# Fitting a nanobody to a Brucella phage tail assembly protein

This site on a phage tail assembly protein from Brucella poses a mixed chemical problem. Its helices and loops set leucines and isoleucines beside serines, glutamates and exposed backbone, so a binder has to cover greasy surface without stranding polar groups away from water.

The target sequence, possibly one domain of the protein: MAWKTVTHALKYPVNAGGATISAIVLREPDVDALEAIEDLGIVPGETLKVRQIRGIILALSDQPDTVIGKLHRSDLSELGNLLAPLLSAEEVSAVV

The starting nanobody: EVQLVESGGGLVQAGGSLRLSCVASGITIEGNLMAWYRQPPGNERDWVATIWGGSTQYADSVKGRFTVSRDNAKNTLYLQMNSLEPEDTATYYCWDLSSLIWGQGTLVTVSS

Predicted starting complex, target first:
Amino acid sequence: MAWKTVTHALKYPVNAGGATISAIVLREPDVDALEAIEDLGIVPGETLKVRQIRGIILALSDQPDTVIGKLHRSDLSELGNLLAPLLSAEEVSAVV
Amino acid sequence: EVQLVESGGGLVQAGGSLRLSCVASGITIEGNLMAWYRQPPGNERDWVATIWGGSTQYADSVKGRFTVSRDNAKNTLYLQMNSLEPEDTATYYCWDLSSLIWGQGTLVTVSS
């Protein structure tokens, strides 16, 4: 069974190592990703820092940090808009 | 503990308006990345709008019709929905990234 993914086409493609990256795929976290997200030190109710949003996206992404660190802010924000269904159970049929 | 409680849903005719509220308790929402999602009957939740710091973003299907805003003094997130269409019929949920919490949802029904 395939893990849930979402794809965002970049408004501002990133050039990395001679390749042009024009899309980011985010996926449901494995255990390594969950540990990486925990290490970001997100405190409920505190204003999120750019480093923390970057870290979440990196943990879920098919791309390395060298690509994530070069994203335009508008693409970072749009990737942020896609996080909820990957990070939180929200479906009617299987909520715990 | 931490809760998000949506309200303001109801039955409205096409072309009408509603304002949804999401009252947070147990956390302070100022500056957080918060979003509205909606779940049409029998479908998955779809992203509607996000507010983070001073920036807002909207799904293409709602741009120009919906406005997300935040009242920090009341610890409340709002979604102003104008020019409603039958396709906007859904249960609307607010979500907070910092706590990973969903609200329980408020039903919006738009009749033609």

Numbering is sequential along each chain, without an antibody scheme. Every verdict on binding, like every structure here, comes from computation rather than measurement.

In the starting model, the nanobody's CDR1 lies by the target loop around Pro44, CDR2 meets the helix bearing Asn81, and CDR3 reaches both loop and helices. Each variant is made from the template, meaning the best design so far.

## 1. L33M and S99T

Binder Leu33 rests on target Gly80, and binder Ser99 on target Pro44. The predicted binding outlook for L33M with S99T is likely neutral, so the template stays. Both replacements keep those partners, probably because the chemistry changes little.

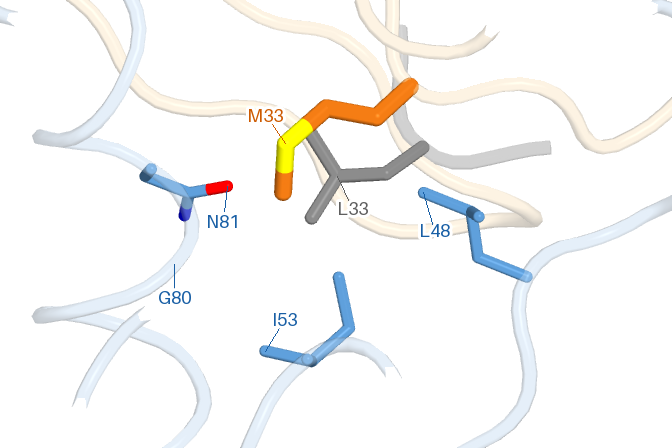
L33M, with the old side chain gray, the new one orange, and target Leu48, Ile53, Gly80 and Asn81 blue. Dashes in these pictures mark polar contacts in a single prediction; a bond that most other predictions lack is treated as absent in the text.

## 2. N32K

Binder Asn32 only grazes the target loop from Gly45 to Leu48. N32K is predicted to underperform the template. The variant has no reliable pose, and such faint original contacts do not explain the loss.

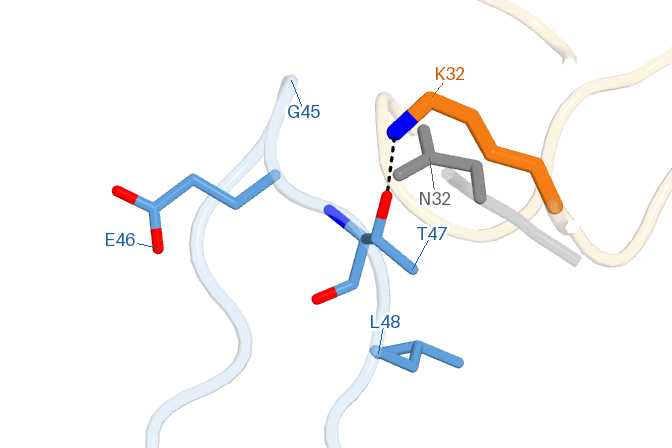
N32K beside target Gly45, Glu46, Thr47 and Leu48.

## 3. S55Q and L100V

Binder Ser55 has no consistent partner, while binder Leu100 leans on target Leu87. Computed binding for S55Q with L100V is essentially unaltered, and neither is retained. Gln55 hydrogen-bonds to the target's Ser74 backbone and touches its Ser77, but Val100 makes no lasting contact. Gains and losses may cancel.

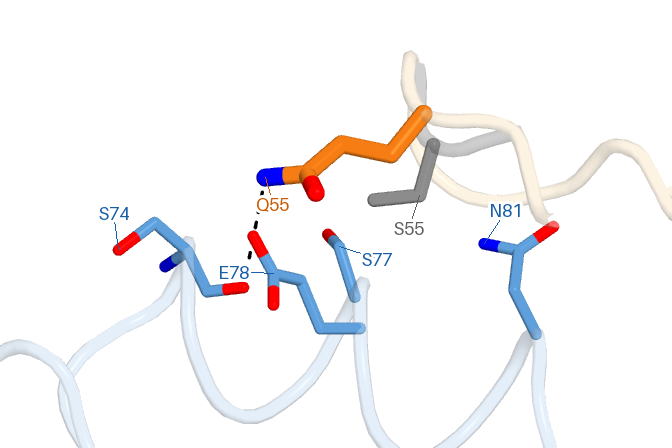
S55Q near target Ser74, Ser77, Glu78 and Asn81, with the old binder laid onto the new pose.

## 4. E30Y

Binder Glu30 in CDR1 just brushes target Thr47. The modelled outlook for E30Y is neutral. Tyrosine makes the same marginal contact, suggesting that the position is too peripheral for this swap to matter.

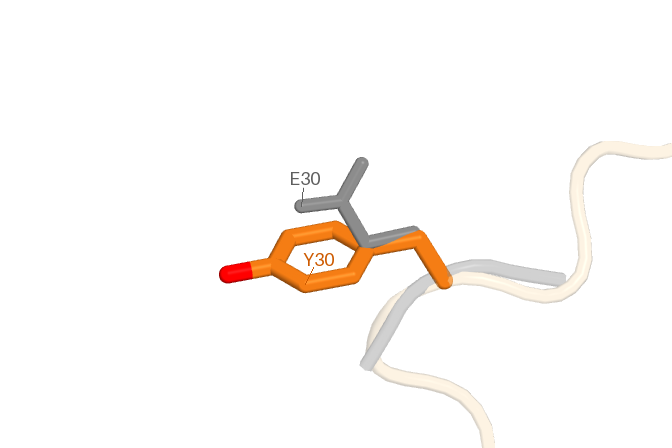
E30Y, with no target residue close enough to draw.

## 5. L97F and L100F

Binder Leu97 sits among target Leu48, Ile56 and Leu83, and binder Leu100 meets target Leu87. Making both phenylalanine is predicted to fall short of the template. No dependable pose emerges. Rigid rings may fit this aliphatic surface poorly, though either mutation could be responsible.

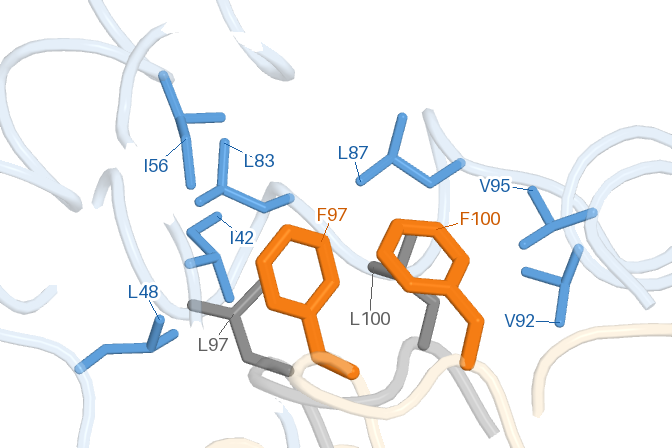
L97F and L100F amid target residues including Leu48, Ile56, Leu83 and Leu87.

## 6. I27L and S98P

Binder Ile27 touches target Pro44 and Gly45; binder Ser98 hydrogen-bonds to the Gly45 backbone and contacts target Leu48. Computed binding for I27L with S98P is weaker. The pose is uncertain, but proline has neither a hydroxyl nor a backbone NH to donate, a plausible cause that this pair cannot isolate.

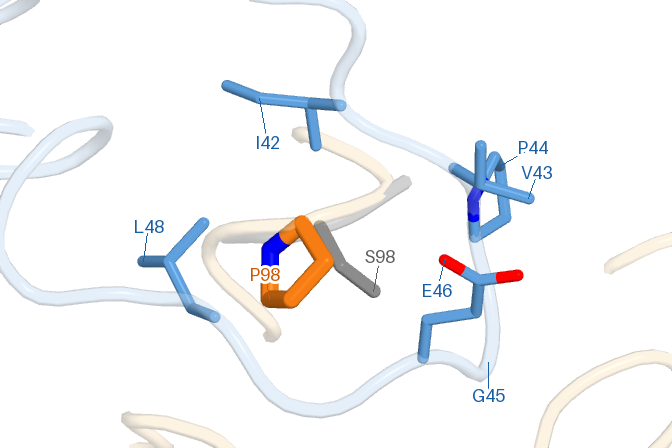
S98P beside target loop residues including Pro44, Gly45 and Leu48.

## 7. L33R and S98W

L33R puts a charge where the binder meets target Gly80, and S98W replaces the serine bonded to target Gly45. The predicted outlook is likely negative. The nanobody cannot be placed confidently; either bulky side chain might crowd the interface.

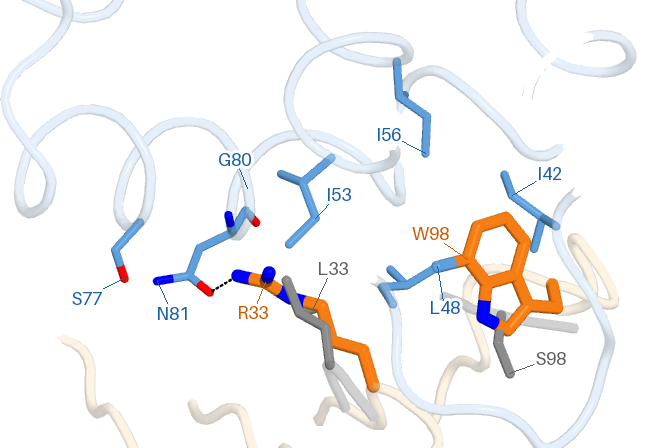
S98W and L33R with target residues including Leu48, Ile53, Gly80 and Asn81.

## 8. T50I and L97Y

Binder Thr50 lies against target Asn81, and binder Leu97 against the hydrophobic patch around target Leu48. T50I with L97Y is predicted to trail the template. With no trustworthy pose, I can only suspect mismatched polarity: a hydroxyl is removed beside an amide, and another is added among hydrocarbons.

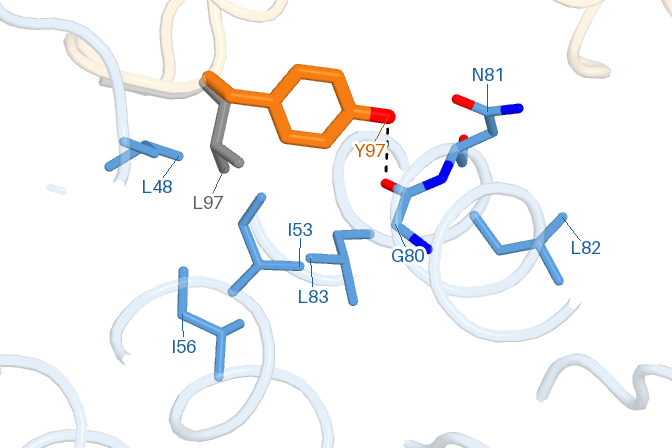
L97Y with target residues including Leu48, Ile53, Ile56 and Leu83.

## 9. S55Q

S55Q now comes alone, replacing a binder serine that lacks a steady partner. Computed binding is about the same. Gln55 merely skims target Arg73 and Ser77, so its hydrogen bond in variant 3 is probably not robust.

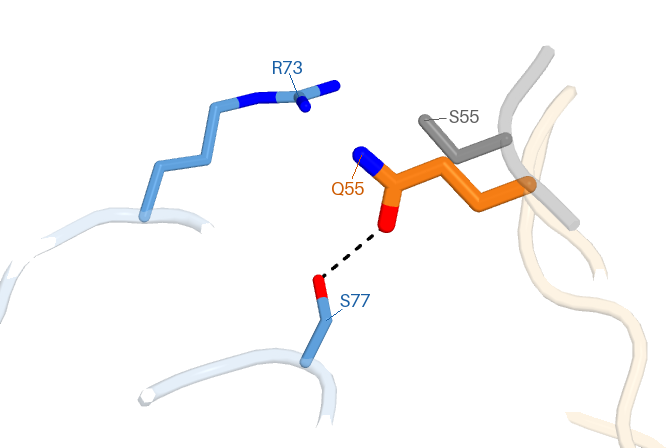
S55Q beside target Arg73 and Ser77.

## 10. L100V

L100V alone shortens the binder side chain resting on target Leu87. The predicted outlook is likely positive, and this becomes the template.

Val100 only grazes target Val92. Elsewhere, binder Asn32 meets target Thr47, binder Tyr37 hydrogen-bonds to target Ser88, and the binder's Ile51 backbone bonds to target Asn81, although binder Leu97 loses target Ile56. The smaller residue may let the nanobody settle differently. Why no benefit appears alongside S55Q is unclear.

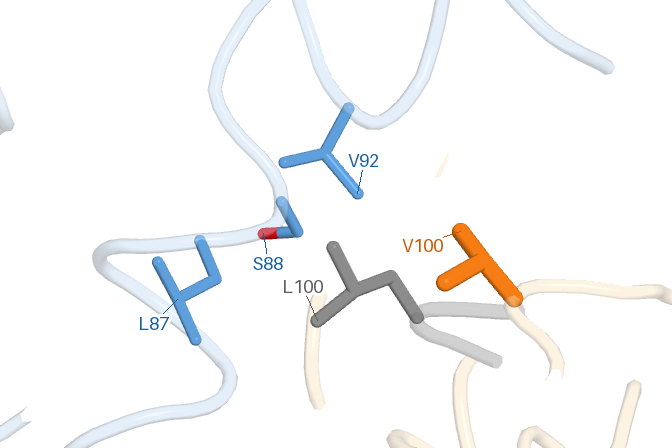
L100V near target Leu87, Ser88 and Val92.

## 11. G53S

Binder Gly53 hydrogen-bonds through its backbone to target Ser77. G53S is predicted to match the template and is not kept. Serine also bonds to Ser77, apparently an even exchange.

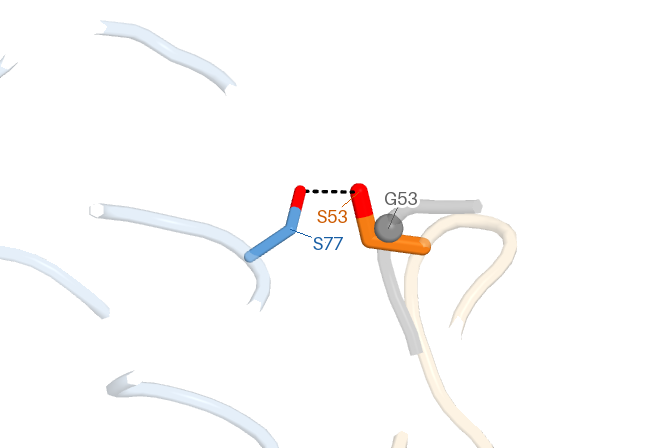
G53S beside target Ser77.

## 12. I27S and S98A

Binder Ile27 and Ser98 both engage target Gly45, by packing and hydrogen bonding respectively. Computed binding for I27S with S98A is weaker. No reliable pose is found; losing either the hydrophobic bulk or the hydroxyl could loosen the hold on this loop.

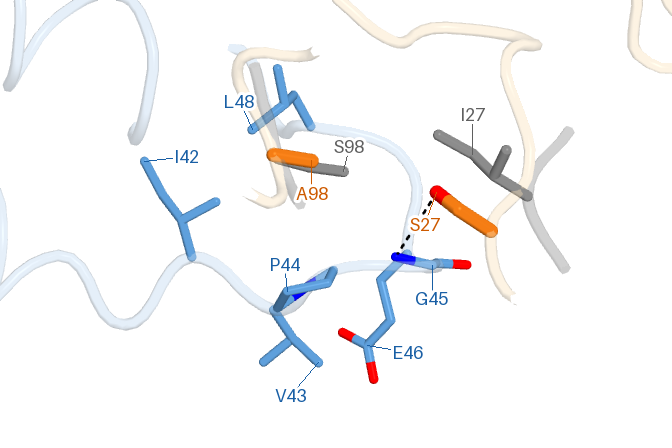
S98A and I27S with target residues including Pro44, Gly45 and Leu48.

## 13. S55N and S98V

In this template, binder Ser55 hydrogen-bonds to target Glu78 and, through its backbone, to target Asn81; binder Ser98 still holds target Gly45. The predicted outlook for S55N with S98V is strongly negative. The pose is unresolved. Every Ser98 replacement has accompanied a loss, which implicates the serine, although a second mutation is always present.

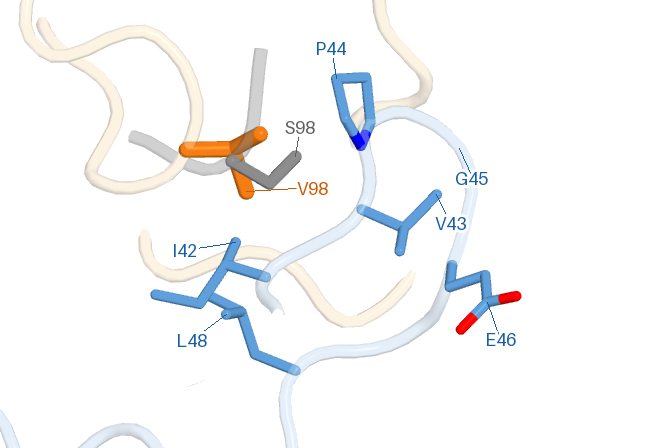
S98V beside target residues including Pro44, Gly45 and Leu48.

## 14. L33M and G53W

Binder Leu33 lightly touches target Leu48, Ile53, Gly80 and Leu83, while binder Gly53 bonds to target Ser77. L33M with G53W is predicted to fall far below the template, and yields no convincing pose. Since methionine is tolerated in variant 1 and a small serine in variant 11, tryptophan's bulk against the helix is the likelier cause.

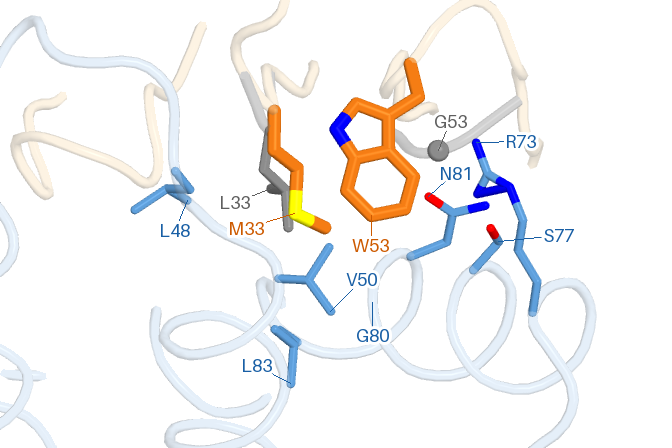
L33M and G53W with target residues including Leu48, Arg73, Ser77 and Gly80.

## 15. G31D and S55G

Binder Gly31 brushes target Thr47 and Leu48, and binder Ser55 bonds to target Glu78 and Asn81. Computed binding for G31D with S55G is tighter, and both join the template.

Asp31 now lies against Thr47, while Gly55 keeps only the backbone bond to Asn81. Binder Val100 gains packing with target Val92, Ser93 and Val96, and binder Tyr37 loses target Ser88. Better loop contact, a more pliable CDR2 turn, or both could account for the gain.

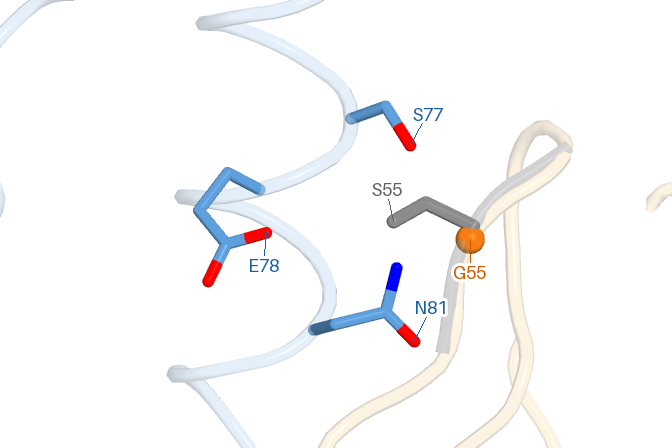
S55G beside target Ser77, Glu78 and Asn81.

## 16. N32S and T50E

Binder Asn32 contacts the target's Thr47 and hydrogen-bonds to its Leu48 backbone; binder Thr50 rests on target Asn81. The modelled outlook for N32S with T50E is strongly negative. The pose is indeterminate, but serine may be too short for that bond, or glutamate may bury a charge against the helix.

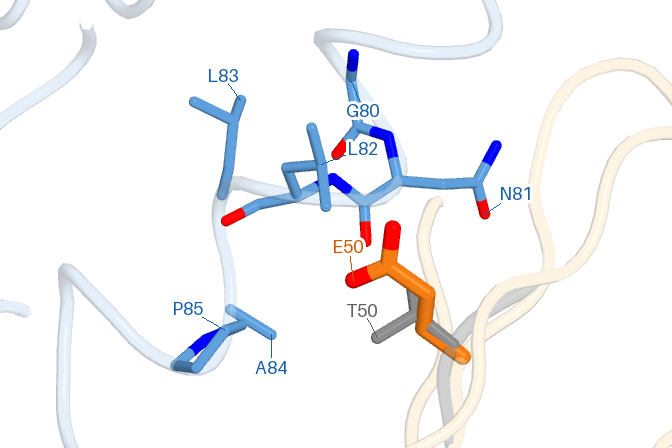
T50E near target Gly80 through Pro85, with the variant laid onto the earlier design's pose.

## 17. I27R and N32Y

Binder Ile27 touches target Gly45, and binder Asn32 holds target Thr47 and Leu48. I27R with N32Y is predicted to underperform the template by a wide margin. No credible pose results. Larger residues may not fit along this loop, which would agree with N32K, but the two effects cannot be separated.

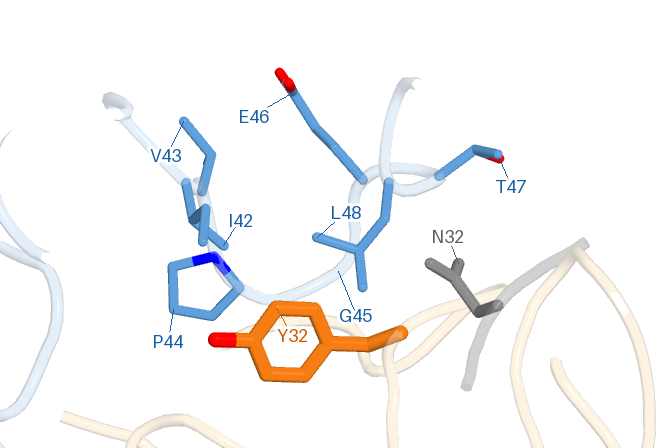
N32Y beside the target loop from Ile42 to Leu48.

## 18. I27L and V100R

Binder Ile27 sits on target Gly45, and binder Val100 on target Val92, Ser93 and Val96. Computed binding for I27L with V100R is tighter, and both are carried forward.

Leu27 keeps the Gly45 contact, while Arg100 forms a salt bridge with target Glu90. Binder Asp31 gains hydrogen bonds to target Thr47 and, backbone to backbone, Leu48, as binder Asn32 releases them. Binder Val2 also reaches target Pro44. The charge pair is an attractive explanation, though neither mutation is tested alone.

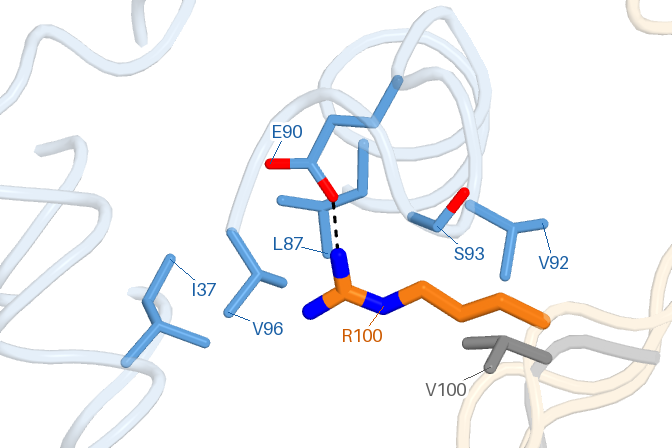
V100R with target residues including Leu87, Glu90, Val92 and Val96.

## 19. G55S

Binder Gly55 now only skims target Ser77 and Asn81, and G55S restores the original serine. The predicted outlook is likely negative, so glycine stays.

Ser55 hydrogen-bonds to target Glu78 and Asn81, binder Thr50 bonds to the Asn81 backbone, and binder Leu97 reaches target Leu87. These added contacts do not explain the loss. Glycine may allow a more comfortable turn, and this reversal does isolate a preference for it in this background.

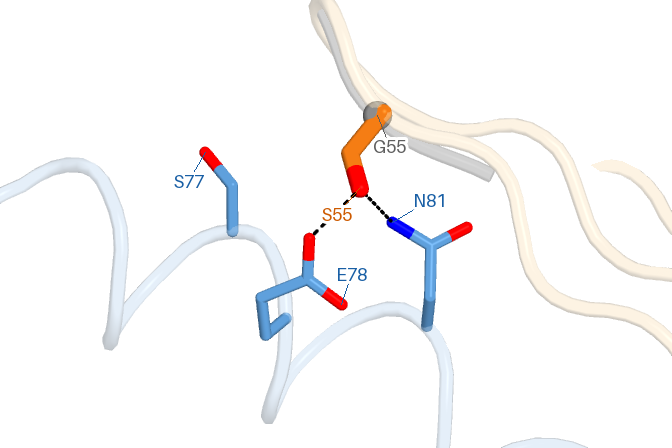
G55S beside target Ser77, Glu78 and Asn81.

## What this target wants

The best design is variant 18, which differs from the start by I27L, G31D, S55G and L100R. It is predicted to be far better than the starting nanobody, with moderate confidence in its interface.

Its sequence: EVQLVESGGGLVQAGGSLRLSCVASGLTIEDNLMAWYRQPPGNERDWVATIWGGGTQYADSVKGRFTVSRDNAKNTLYLQMNSLEPEDTATYYCWDLSSRIWGQGTLVTVSS

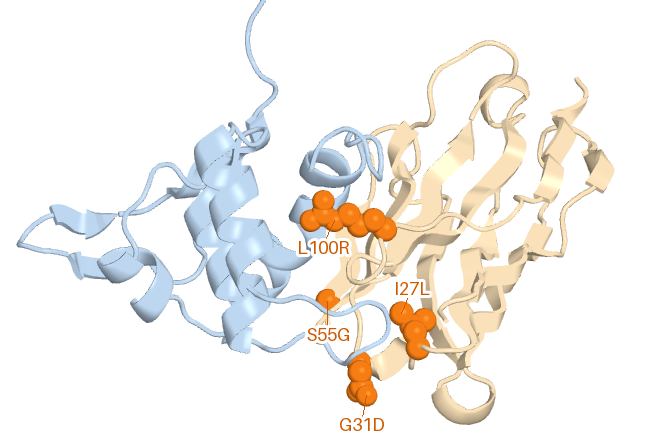
The final complex, with the target pale blue, the binder pale orange, and side chains that differ from the start as orange spheres.

Along the target's Pro44 to Leu48 loop, the predictions favor close packing and hydrogen bonds to backbone. The binder supplies a small donor in Ser98, aliphatic side chains in Leu27 and Leu97, and short polar ones in Asp31 and its neighbor Asn32.

Against the target's Ser77 to Ser88 stretch, they favor a CDR2 that bonds through its own backbone, with a small residue at binder position 53 and glycine at 55. Binder Thr50 and Gln57 meet target Asn81, while the binder's Tyr37, Trp47, Trp52, Trp95 and Trp102 provide aromatic packing that no variant tests. At binder position 100, valine can improve on leucine, and the best model has arginine facing target Glu90.

The predictions disfavor lysine at binder position 32 and a return to serine at 55. Less certainly, because these mutations come in pairs, they argue against replacing Ser98 or Thr50, aromatic rings at 97, and great bulk at 53. Extra hydrogen bonds alone do not guarantee better predicted binding.